# Reading an Antibody Interface on CowN, Residue by Residue

The target is the N(2)-fixation sustaining protein CowN from Campylobacterales.

Target sequence: MSSIFINKGVEMMESEKSGGMDRYVTFERIDCFKNAHEVVSNALRVLEANPEMKNPFWEKFCSKIPDSFYSYTPQEDLLYLVCANVFYLEELFDEAEDEEGQAIMSRCEFECC

Starting antibody, heavy and light variable domains: VH: QVQLVQSGAEVRKPGASVKVSCKASGDTSSYDMMSWVRQAPGQGLEWMGSISTDSGRIAYAQKFQGRVTITADESTSTAYMELSSLRSEDTAIYYCARMKYARTAYDSWGKGTLVTVSS VL: DIQMTQSPSTLSASIGDRVTITCRASEGIFKKLAWYQQKPGKAPKLLIYKSKKLNSGAPSRFSGSGSGTDFTLTISSLQPDDFATYYCQQGKSPSHTFGGGTKLEIK

This is the structural model for those sequences.
């Protein structure tokens, strides 16, 4: 299956030998590390803008942010952190009324979790 | 606000295929899904499938897997749904609808396209 | 696919009544539940999203509640414009399944 409308510069070119649908050739724009990185970036932005929402849970969450987030080095550990905490991340963005965070979390869950 | 304009009514014979279009105008923001939902006469709403407008990821209802194909043309802001191997039970109104990811709900609907399958 | 069981399938009520419609998901969907109103010959119209958030333009007599698997749509005082069919829909999984509908009729 191929979609001519996946994204700008959409042509799927697969040069890697990796198999399967983890990279799904037809949908190269699905980048789950990037999705997870965007979720965590937006969560940190919301927590910084709303210090009253910080609590022991969010302190613990932040302590578990892996080095892959800070170095922007794709690894599965960041996605695992995000997918294990979908409920809490959704509640964070809902309480802050942050539409961008709400959208990014829902898309990450849909595409990557 | 997004407005969804669907193609006109179709009549088909059993075994044929039909392709319905849905053109979006107005608010075409990212972070959306375009979906197809049908309704047979006197029946409820039945989700058929969705396409994410920025990634192109598609999900199909199990019932329609193998018969339905959803595509989109970004240059014309138009989504398409093609249903093959038509049966009389496929007679229905076919809606397109837009979901914003932030709401996880369909806040804009086309007026529907009647597809009639008869001998 | 997550199954959505809606009840009742038909409800008769009078103007001014308080009306309750329920929807149950086959597995937990958090708060990702929407309610729609549909009148004959028209497309569905979004009333409630994320279980209890009122959509812009929906009358304030509509309210939603619930989380997890059990959800309720309430009309506090039924008006003539409210005689319609109502659907719930889950948005938790990529399959966005609908409930079977509740037809609200005048008594």
């Amino acid at each position: 299956m191929s979609s001519i409308f996946i994204n700008k510069g959409v042509e799927m070119m697969e040069s890697e030998k990796s198999g399967g649908m983890d990279r799904y050739v037809t949908f190269e724009r699905i980048d789950c590390f990037k999705n997870a990185h965007e979720v965590v970036s937006n969560a940190l932005r919301v927590l910084e803008a709303n210090p009253e929402m910080k609590n022991p849970f969010w302190e613990k969450f932040c302590s578990k942010i892996p080095d892959s987030f800070y170095s922007y080095t794709p690894q599965e550990d960041l996605l695992y952190l995000v997918c294990a905490n979908v409920f809490y991340l959704e509640e964070l963005f809902d309480e802050a009324e942050d539409e961008e965070g709400q959208a990014i979390m829902s898309r990450c869950e849909f595409e990557c979790c | 606000q997004v407005q969804l304009v669907q193609s006109g009514a179709e009549v088909r014979k059993p075994g044929a295929s039909v392709k319905v279009s849905c053109k979006a105008s107005g608010d075409t923001s990212s972070y959306d899904m375009m979906s197809w939902v049908r309704q047979a006469p006197g029946q409820g709403l039945e989700w058929m499938g969705s396409i994410s407008t920025d990634s192109g990821r598609i999900a199909y209802a199990q019932k329609f897997q193998g018969r339905v194909t959803i595509t989109a043309d970004e240059s014309t802001s138009t989504a398409y749904m093609e249903l093959s191997s038509l049966r009389s039970e496929d007679t229905a109104i076919y809606y397109c609808a837009r979901m914003k990811y932030a709401r996880t709900a369909y806040d804009s609907w086309g007026k529907g396209t009647l597809v009639t399958v008869s001998s | 696919d997550i199954q959505m069981t809606q009840s009742p399938s038909t409800l008769s009520a009078s103007i001014g009544d308080r009306v309750t419609i329920t929807c149950r998901a086959s597995e937990g969907i958090f708060k990702k539940l929407a309610w729609y109103q549909q009148k004959p010959g028209k497309a569905p119209k979004l009333l409630i999203y994320k279980s209890k958030k009122l959509n812009s333009g929906a009358p304030s007599r509509f309210s939603g509640s619930g989380s997890g698997t059990d959800f309720t749509l309430t009309i506090s005082s039924l008006q003539p414009d409210d005689f319609a069919t109502y659907y719930c829909q889950q948005g938790k999984s990529p399959s966005h399944t609908f409930g079977g509908g509740t037809k609200l009729e005048i008594k």

The structures and binding outcomes in these notes are all computed by models; none of them has been measured in an experiment.

## Heavy-chain loops H3 and H2

The first mutant carries Y to N at position 101 of the heavy chain, in loop H3. For this variant, predicted affinity for the target falls far below that of the best design so far, which is still the starting antibody. Residues are counted straight along each chain, and the prefixes H: and L: mark the binder's heavy and light chains. H:Y101 lies against target A103, S106, R107 and F110, and its backbone hydrogen-bonds to S106. With asparagine, the model settles on no confident placement, so there are no new contacts to read. A likely reason is that a small polar side chain cannot replace a broad aromatic one here. H:Y101 stays.

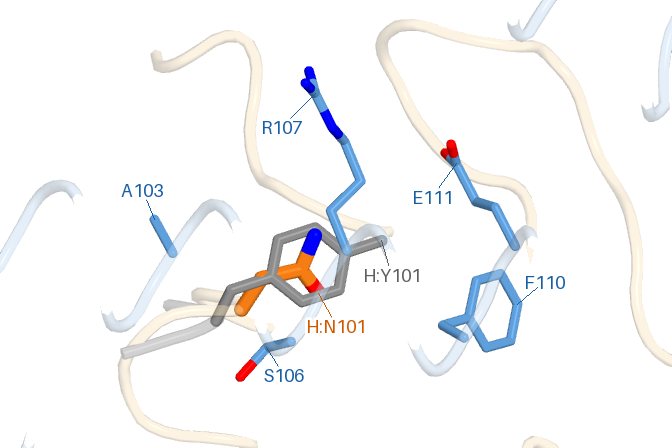
Close-up of H:Y101N, with the old side chain in gray, the new one in orange, and target residues A103, S106, R107, F110 and E111 in blue. Only one of the repeated predictions is pictured each time, with dashes for its possible hydrogen bonds; some don't hold up in repeat predictions, and the text doesn't count them.

The next mutant has S to K at position 52 of the heavy chain, in loop H2. The predicted interaction between the target and this variant suffers badly. H:S52 makes only light contact with target F110 and E111. Lysine's positive charge should suit E111, so charge is an unlikely culprit; its length may be the problem, though without a confident placement the contacts cannot confirm that. The serine is kept.

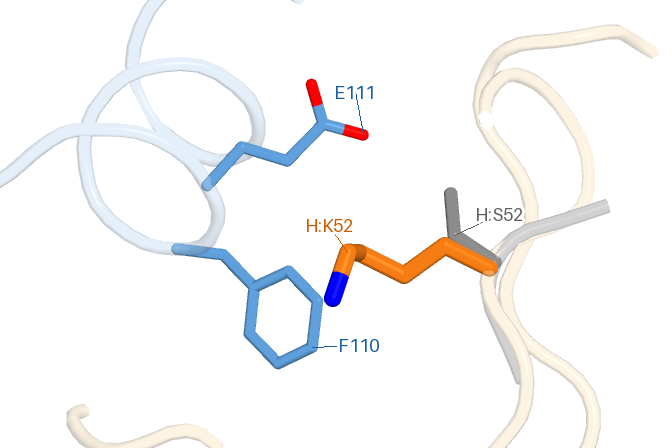
Close-up of H:S52K, laid onto the earlier design's pose, with target residues F110 and E111.

## Loops H1, H3 and L2

Three changes now arrive together: Y to N at H:31 in loop H1, T to L at H:104 in H3, and K to R at L:53 in light-chain loop L2. When you put all three into the binder, predicted affinity for the target rises, and this mutant becomes the best design so far. H:Y31 rested on target A103 and I104; H:N31 keeps A103 and adds a hydrogen bond to R107. H:L104 touches S106 as lightly as the threonine did, and L:R53 stays near D94, exchanging slight contact with Q102 for slight contact with E97.

The pose also shifts. H:D54 no longer sits close to E111, which carries the same negative charge, while L:K92 loses its salt bridge with E109. The new bond to R107 may help, but no single change can be given the credit.

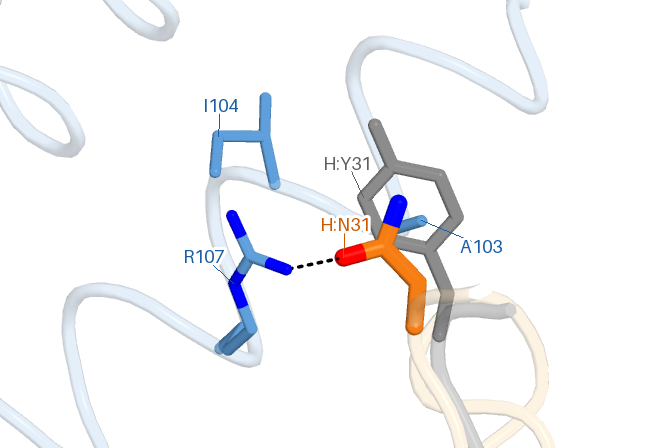
Close-up of H:Y31N with target residues A103, I104 and R107.

Another triple mutant changes only loop H3: Y to F at H:101, A to L at H:102 and L to I at H:104. After these changes, the binder is predicted to bind far more loosely. H:F101 keeps its backbone hydrogen bond to S106 and its contacts with S106, R107 and F110, but loses A103. H:L102 gives up A103 for E99 while holding on to Q102, and H:I104 now rests on S106.

Elsewhere, H:N31 loses A103, and L:K50 swaps its salt bridge with D94 for a hydrogen bond to Q102. The bulkier leucine may push the loop off A103, but the three changes cannot be separated. None is carried forward.

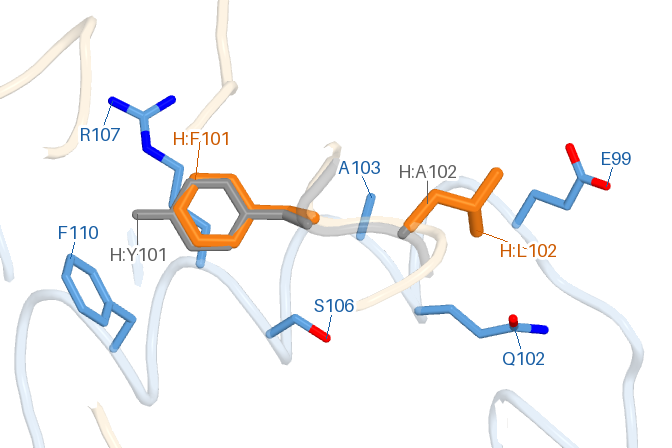
Close-up of H:Y101F and H:A102L, the old binder laid onto the new pose, with target residues E99, Q102, A103, S106, R107 and F110.

The following mutant combines M to F at H:33 in loop H1 with K to R at H:100 and Y to E at H:101, both in H3. It is binding to the target that is assessed, and this variant is predicted to bind far less strongly than the best design so far. H:M33 had been resting on F110, H:K100 had only grazed E99, and H:Y101 had its full set of contacts. No confident placement remains for any of them. Glutamate, like asparagine before it, removes the aromatic ring at H:101, which is a plausible cause, but the other two changes may share the blame. All three are dropped.

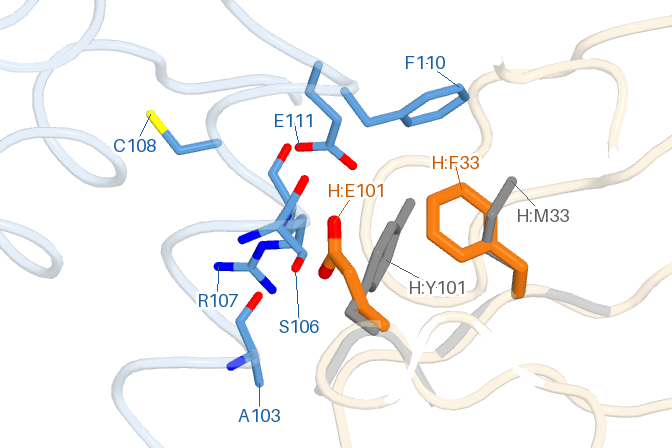
Close-up of H:Y101E and H:M33F, laid onto the earlier design's pose, with target residues A103, S106, R107, C108, F110 and E111.

## Loops L2 and H1 one position at a time

This mutant has a single change, R to M at position 53 of the light chain. Bottom line on L:R53M: predicted binding is about the same. The arginine only brushed target D94 and E97, and the methionine has no steady contact with the target in a slightly moved pose. A positive charge that forms no firm salt bridge probably contributes little. The arginine remains in the best design so far.

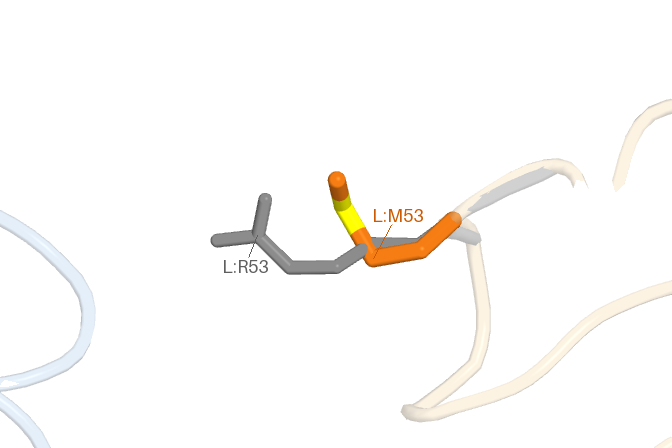
Close-up of L:R53M, the old binder laid onto the new pose, with no target residue close enough to be drawn.

Next comes N to D at position 31 of the heavy chain. For this variant, predicted affinity relative to the best design so far stays about level. H:N31 touches A103 and hydrogen-bonds to R107; H:D31 drops A103 and forms a salt bridge with R107 instead. L:R53 also gains a salt bridge with E97 as the pose shifts. Opposite charges suit each other, but here the salt bridge seems only to replace what asparagine already provided. Asparagine is retained.

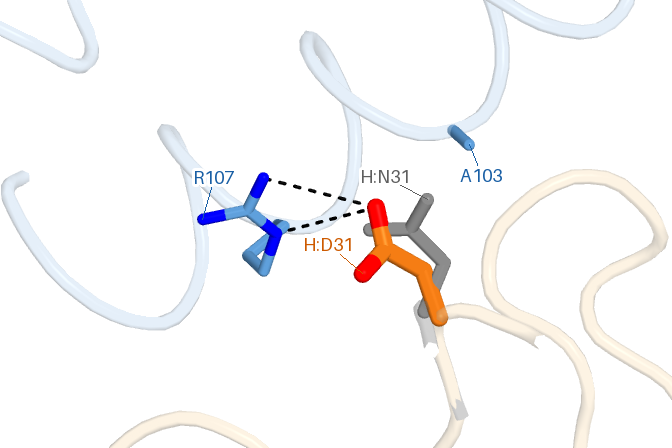
Close-up of H:N31D, the old binder laid onto the new pose, with target residues A103 and R107.

## Back to loops H3 and H2

Here Y to A is tried at position 101 of the heavy chain. The predicted interaction between the target and this variant suffers, though less drastically than with asparagine. H:A101 keeps A103 and the backbone hydrogen bond to S106, but its short side chain no longer reaches S106, R107 or F110. New contacts from H:D54 to R107 and from H:A102 to E99 do not make up the difference. The lost side-chain contact is the likely cost, and tyrosine stays.

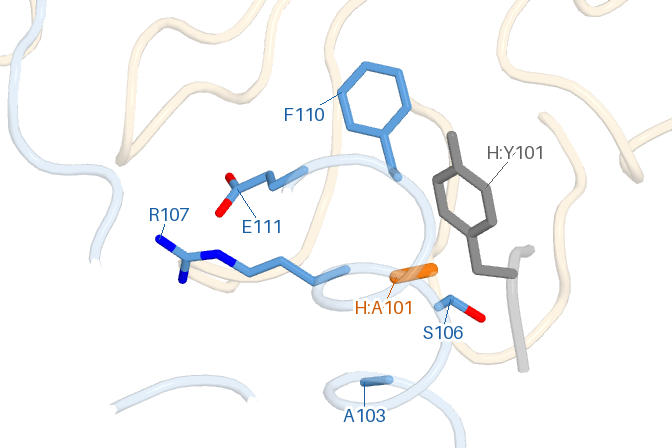
Close-up of H:Y101A with target residues A103, S106, R107, F110 and E111.

A triple mutant follows: T to S at H:53 and S to I at H:55 in loop H2, with A to L at H:102 in H3. When you put these into the binder, predicted affinity for the target falls sharply. Beforehand, H:T53 lightly touches R29, H:S55 rests on I30 and hydrogen-bonds to E111, and H:A102 lies on Q102 and A103. Afterwards none has a confident placement. Isoleucine cannot hydrogen-bond to E111 through its side chain, which may contribute, but the trio does not say which change does the damage. The best design so far is unchanged.

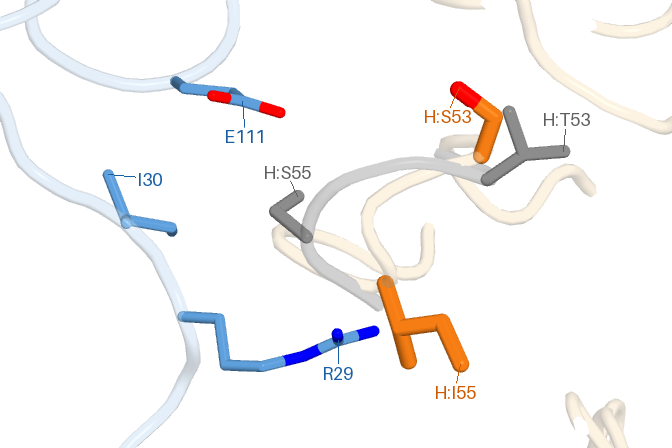
Close-up of H:S55I and H:T53S, laid onto the earlier design's pose, with target residues R29, I30 and E111.

Now H:55 is changed alone, from S to G. After this change, the binder is predicted to bind less tightly. Glycine has no side chain to offer E111, and the position loses all steady contact with the target. The pose moves too: H:M33 comes away from F110, and H:S52 loses its own hydrogen bond to E111. Losing the serine hydroxyl is the simplest explanation. Serine is kept.

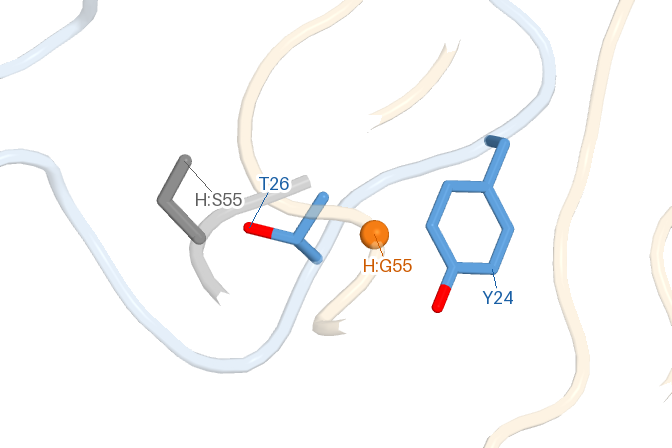
Close-up of H:S55G, the old binder laid onto the new pose, with target residues Y24 and T26.

The same position then goes from S to Y. It is again binding to the target that is assessed, and the variant is predicted to bind less strongly than the best design so far. Tyrosine does carry a hydroxyl, yet H:Y55 makes no steady contact with the target. H:S52 loses its bond to E111, and L:P94 loses F110. Tyrosine is probably too large for a spot that serine fits. The change is not carried forward.

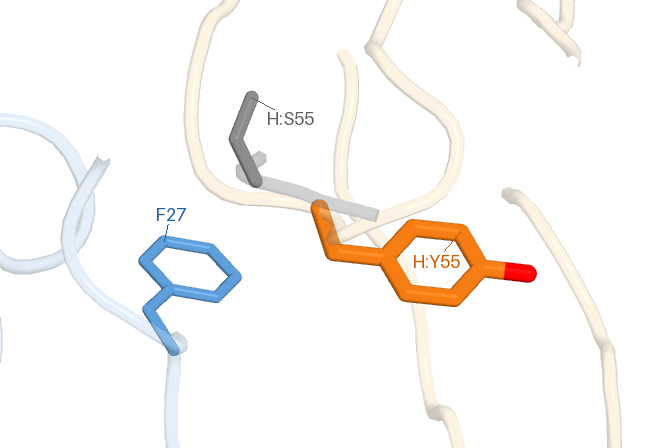
Close-up of H:S55Y, the old binder laid onto the new pose, with target residue F27.

The next mutant returns to H:101, with Y to H. Bottom line on H:Y101H: much poorer predicted binding. Histidine keeps the backbone hydrogen bond to S106 and the contacts with S106, R107 and F110, losing only A103. Its ring is smaller and more polar than tyrosine's, but so short a list of losses does not explain so large a drop. Tyrosine stays once more.

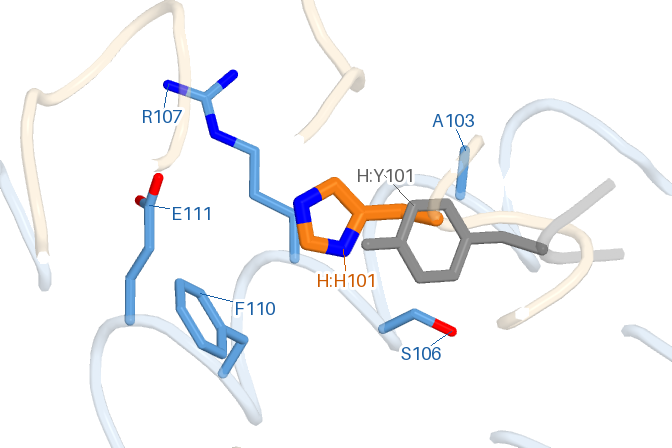
Close-up of H:Y101H with target residues A103, S106, R107, F110 and E111.

## Light-chain loop L1, then H2 and L2

Here K becomes R at position 32 of the light chain, in loop L1. For this variant, predicted affinity for the target rises above that of the best design so far, and the change is carried forward. The lysine already forms salt bridges with target E90 and E109. Arginine keeps both and also lies against E90, while H:S52 gains contact with F110 and H:L104 with S106. Arginine's larger charged group probably suits this acidic pair better.

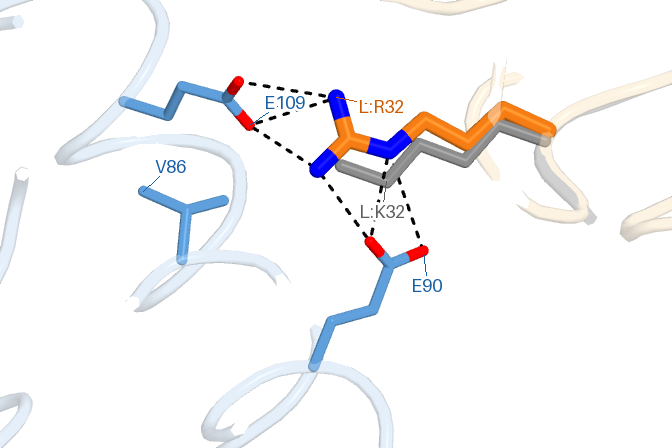
Close-up of L:K32R, the old binder laid onto the new pose, with target residues V86, E90 and E109.

At position 57 of the heavy chain, in loop H2, R now becomes K. The predicted interaction between the target and this variant benefits, and it becomes the best design so far. H:R57 rests on F5, I30, F110 and E111. Lysine gives up F5 but keeps the other three, and its side chain hydrogen-bonds to the backbone of F110 and E111. A salt bridge between H:E74 and R29 disappears. Since the positive charge is the same, the new hydrogen bonds are the likelier source of the gain.

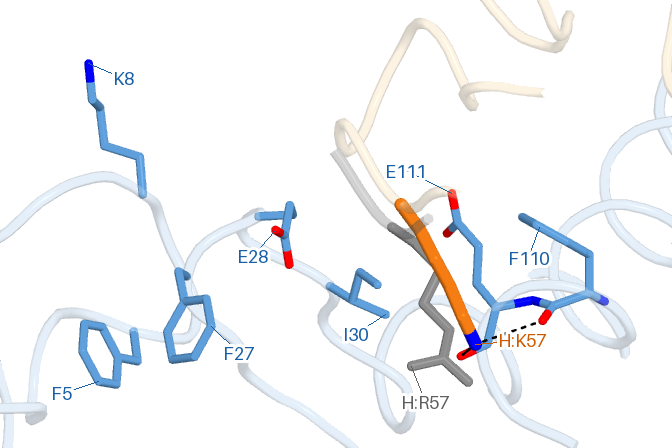
Close-up of H:R57K with target residues F5, K8, F27, E28, I30, F110 and E111.

The next mutant takes K to S at position 52 of the light chain, in loop L2. When you put this into the binder, predicted affinity for the target holds about steady. Neither side chain has steady contact with the target, which fits the result. The neighboring L:R53 loses a salt bridge with E97, apparently at little cost. Lysine is retained.

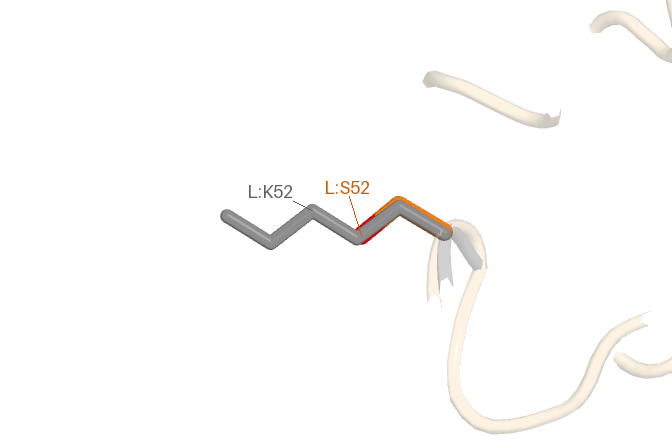
Close-up of L:K52S, the old binder laid onto the new pose, with no target residue close enough to be drawn.

The overall best is therefore the mutant that added H:R57K. It also carries H:Y31N, H:T104L, L:K53R and L:K32R, and it is predicted to bind far more strongly than the starting antibody.

Final antibody, heavy and light variable domains: VH: QVQLVQSGAEVRKPGASVKVSCKASGDTSSNDMMSWVRQAPGQGLEWMGSISTDSGKIAYAQKFQGRVTITADESTSTAYMELSSLRSEDTAIYYCARMKYARLAYDSWGKGTLVTVSS VL: DIQMTQSPSTLSASIGDRVTITCRASEGIFKRLAWYQQKPGKAPKLLIYKSKRLNSGAPSRFSGSGSGTDFTLTISSLQPDDFATYYCQQGKSPSHTFGGGTKLEIK

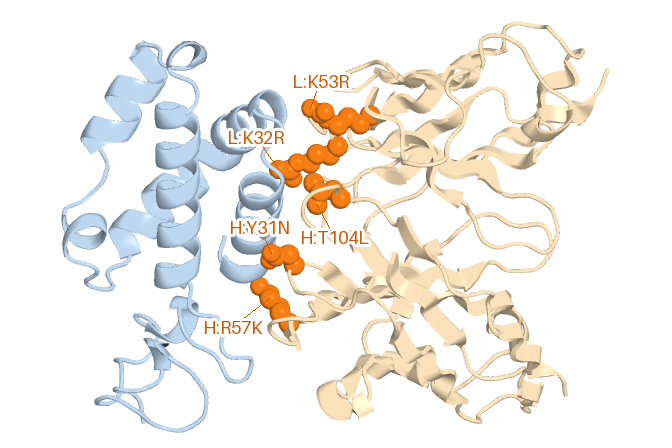
The whole final complex, with the target in pale blue, the binder in pale orange, and the side chains that differ from the start as orange spheres.

## What this target wants from a binder

The predictions favor a tyrosine at H:101, set against A103, S106, R107 and F110. Alanine, asparagine and histidine each weaken predicted binding on their own, and phenylalanine and glutamate appear only in mutants that fare badly as a whole. Keeping the backbone bond to S106 is not enough.

In loop H2, small serines suit the area around E111. Avoid lysine at H:52 and glycine or tyrosine at H:55; isoleucine at H:55 is doubtful, having been tried only in company. At H:57, a lysine that reaches the backbone of F110 and E111 is favored over arginine.

The target's acidic residues call for positive charge where the contact is firm. Arginine at L:32, facing E90 and E109, is the clearest case. At the edge, L:52 and L:53 tolerate loss of charge with little predicted effect.

Near R107, H:31 accepts asparagine or aspartate about equally. Leucine at H:102 is best treated with caution, since both mutants carrying it do much worse, though never with that change alone. The value of leucine at H:104 also remains unresolved, because it was never tested by itself.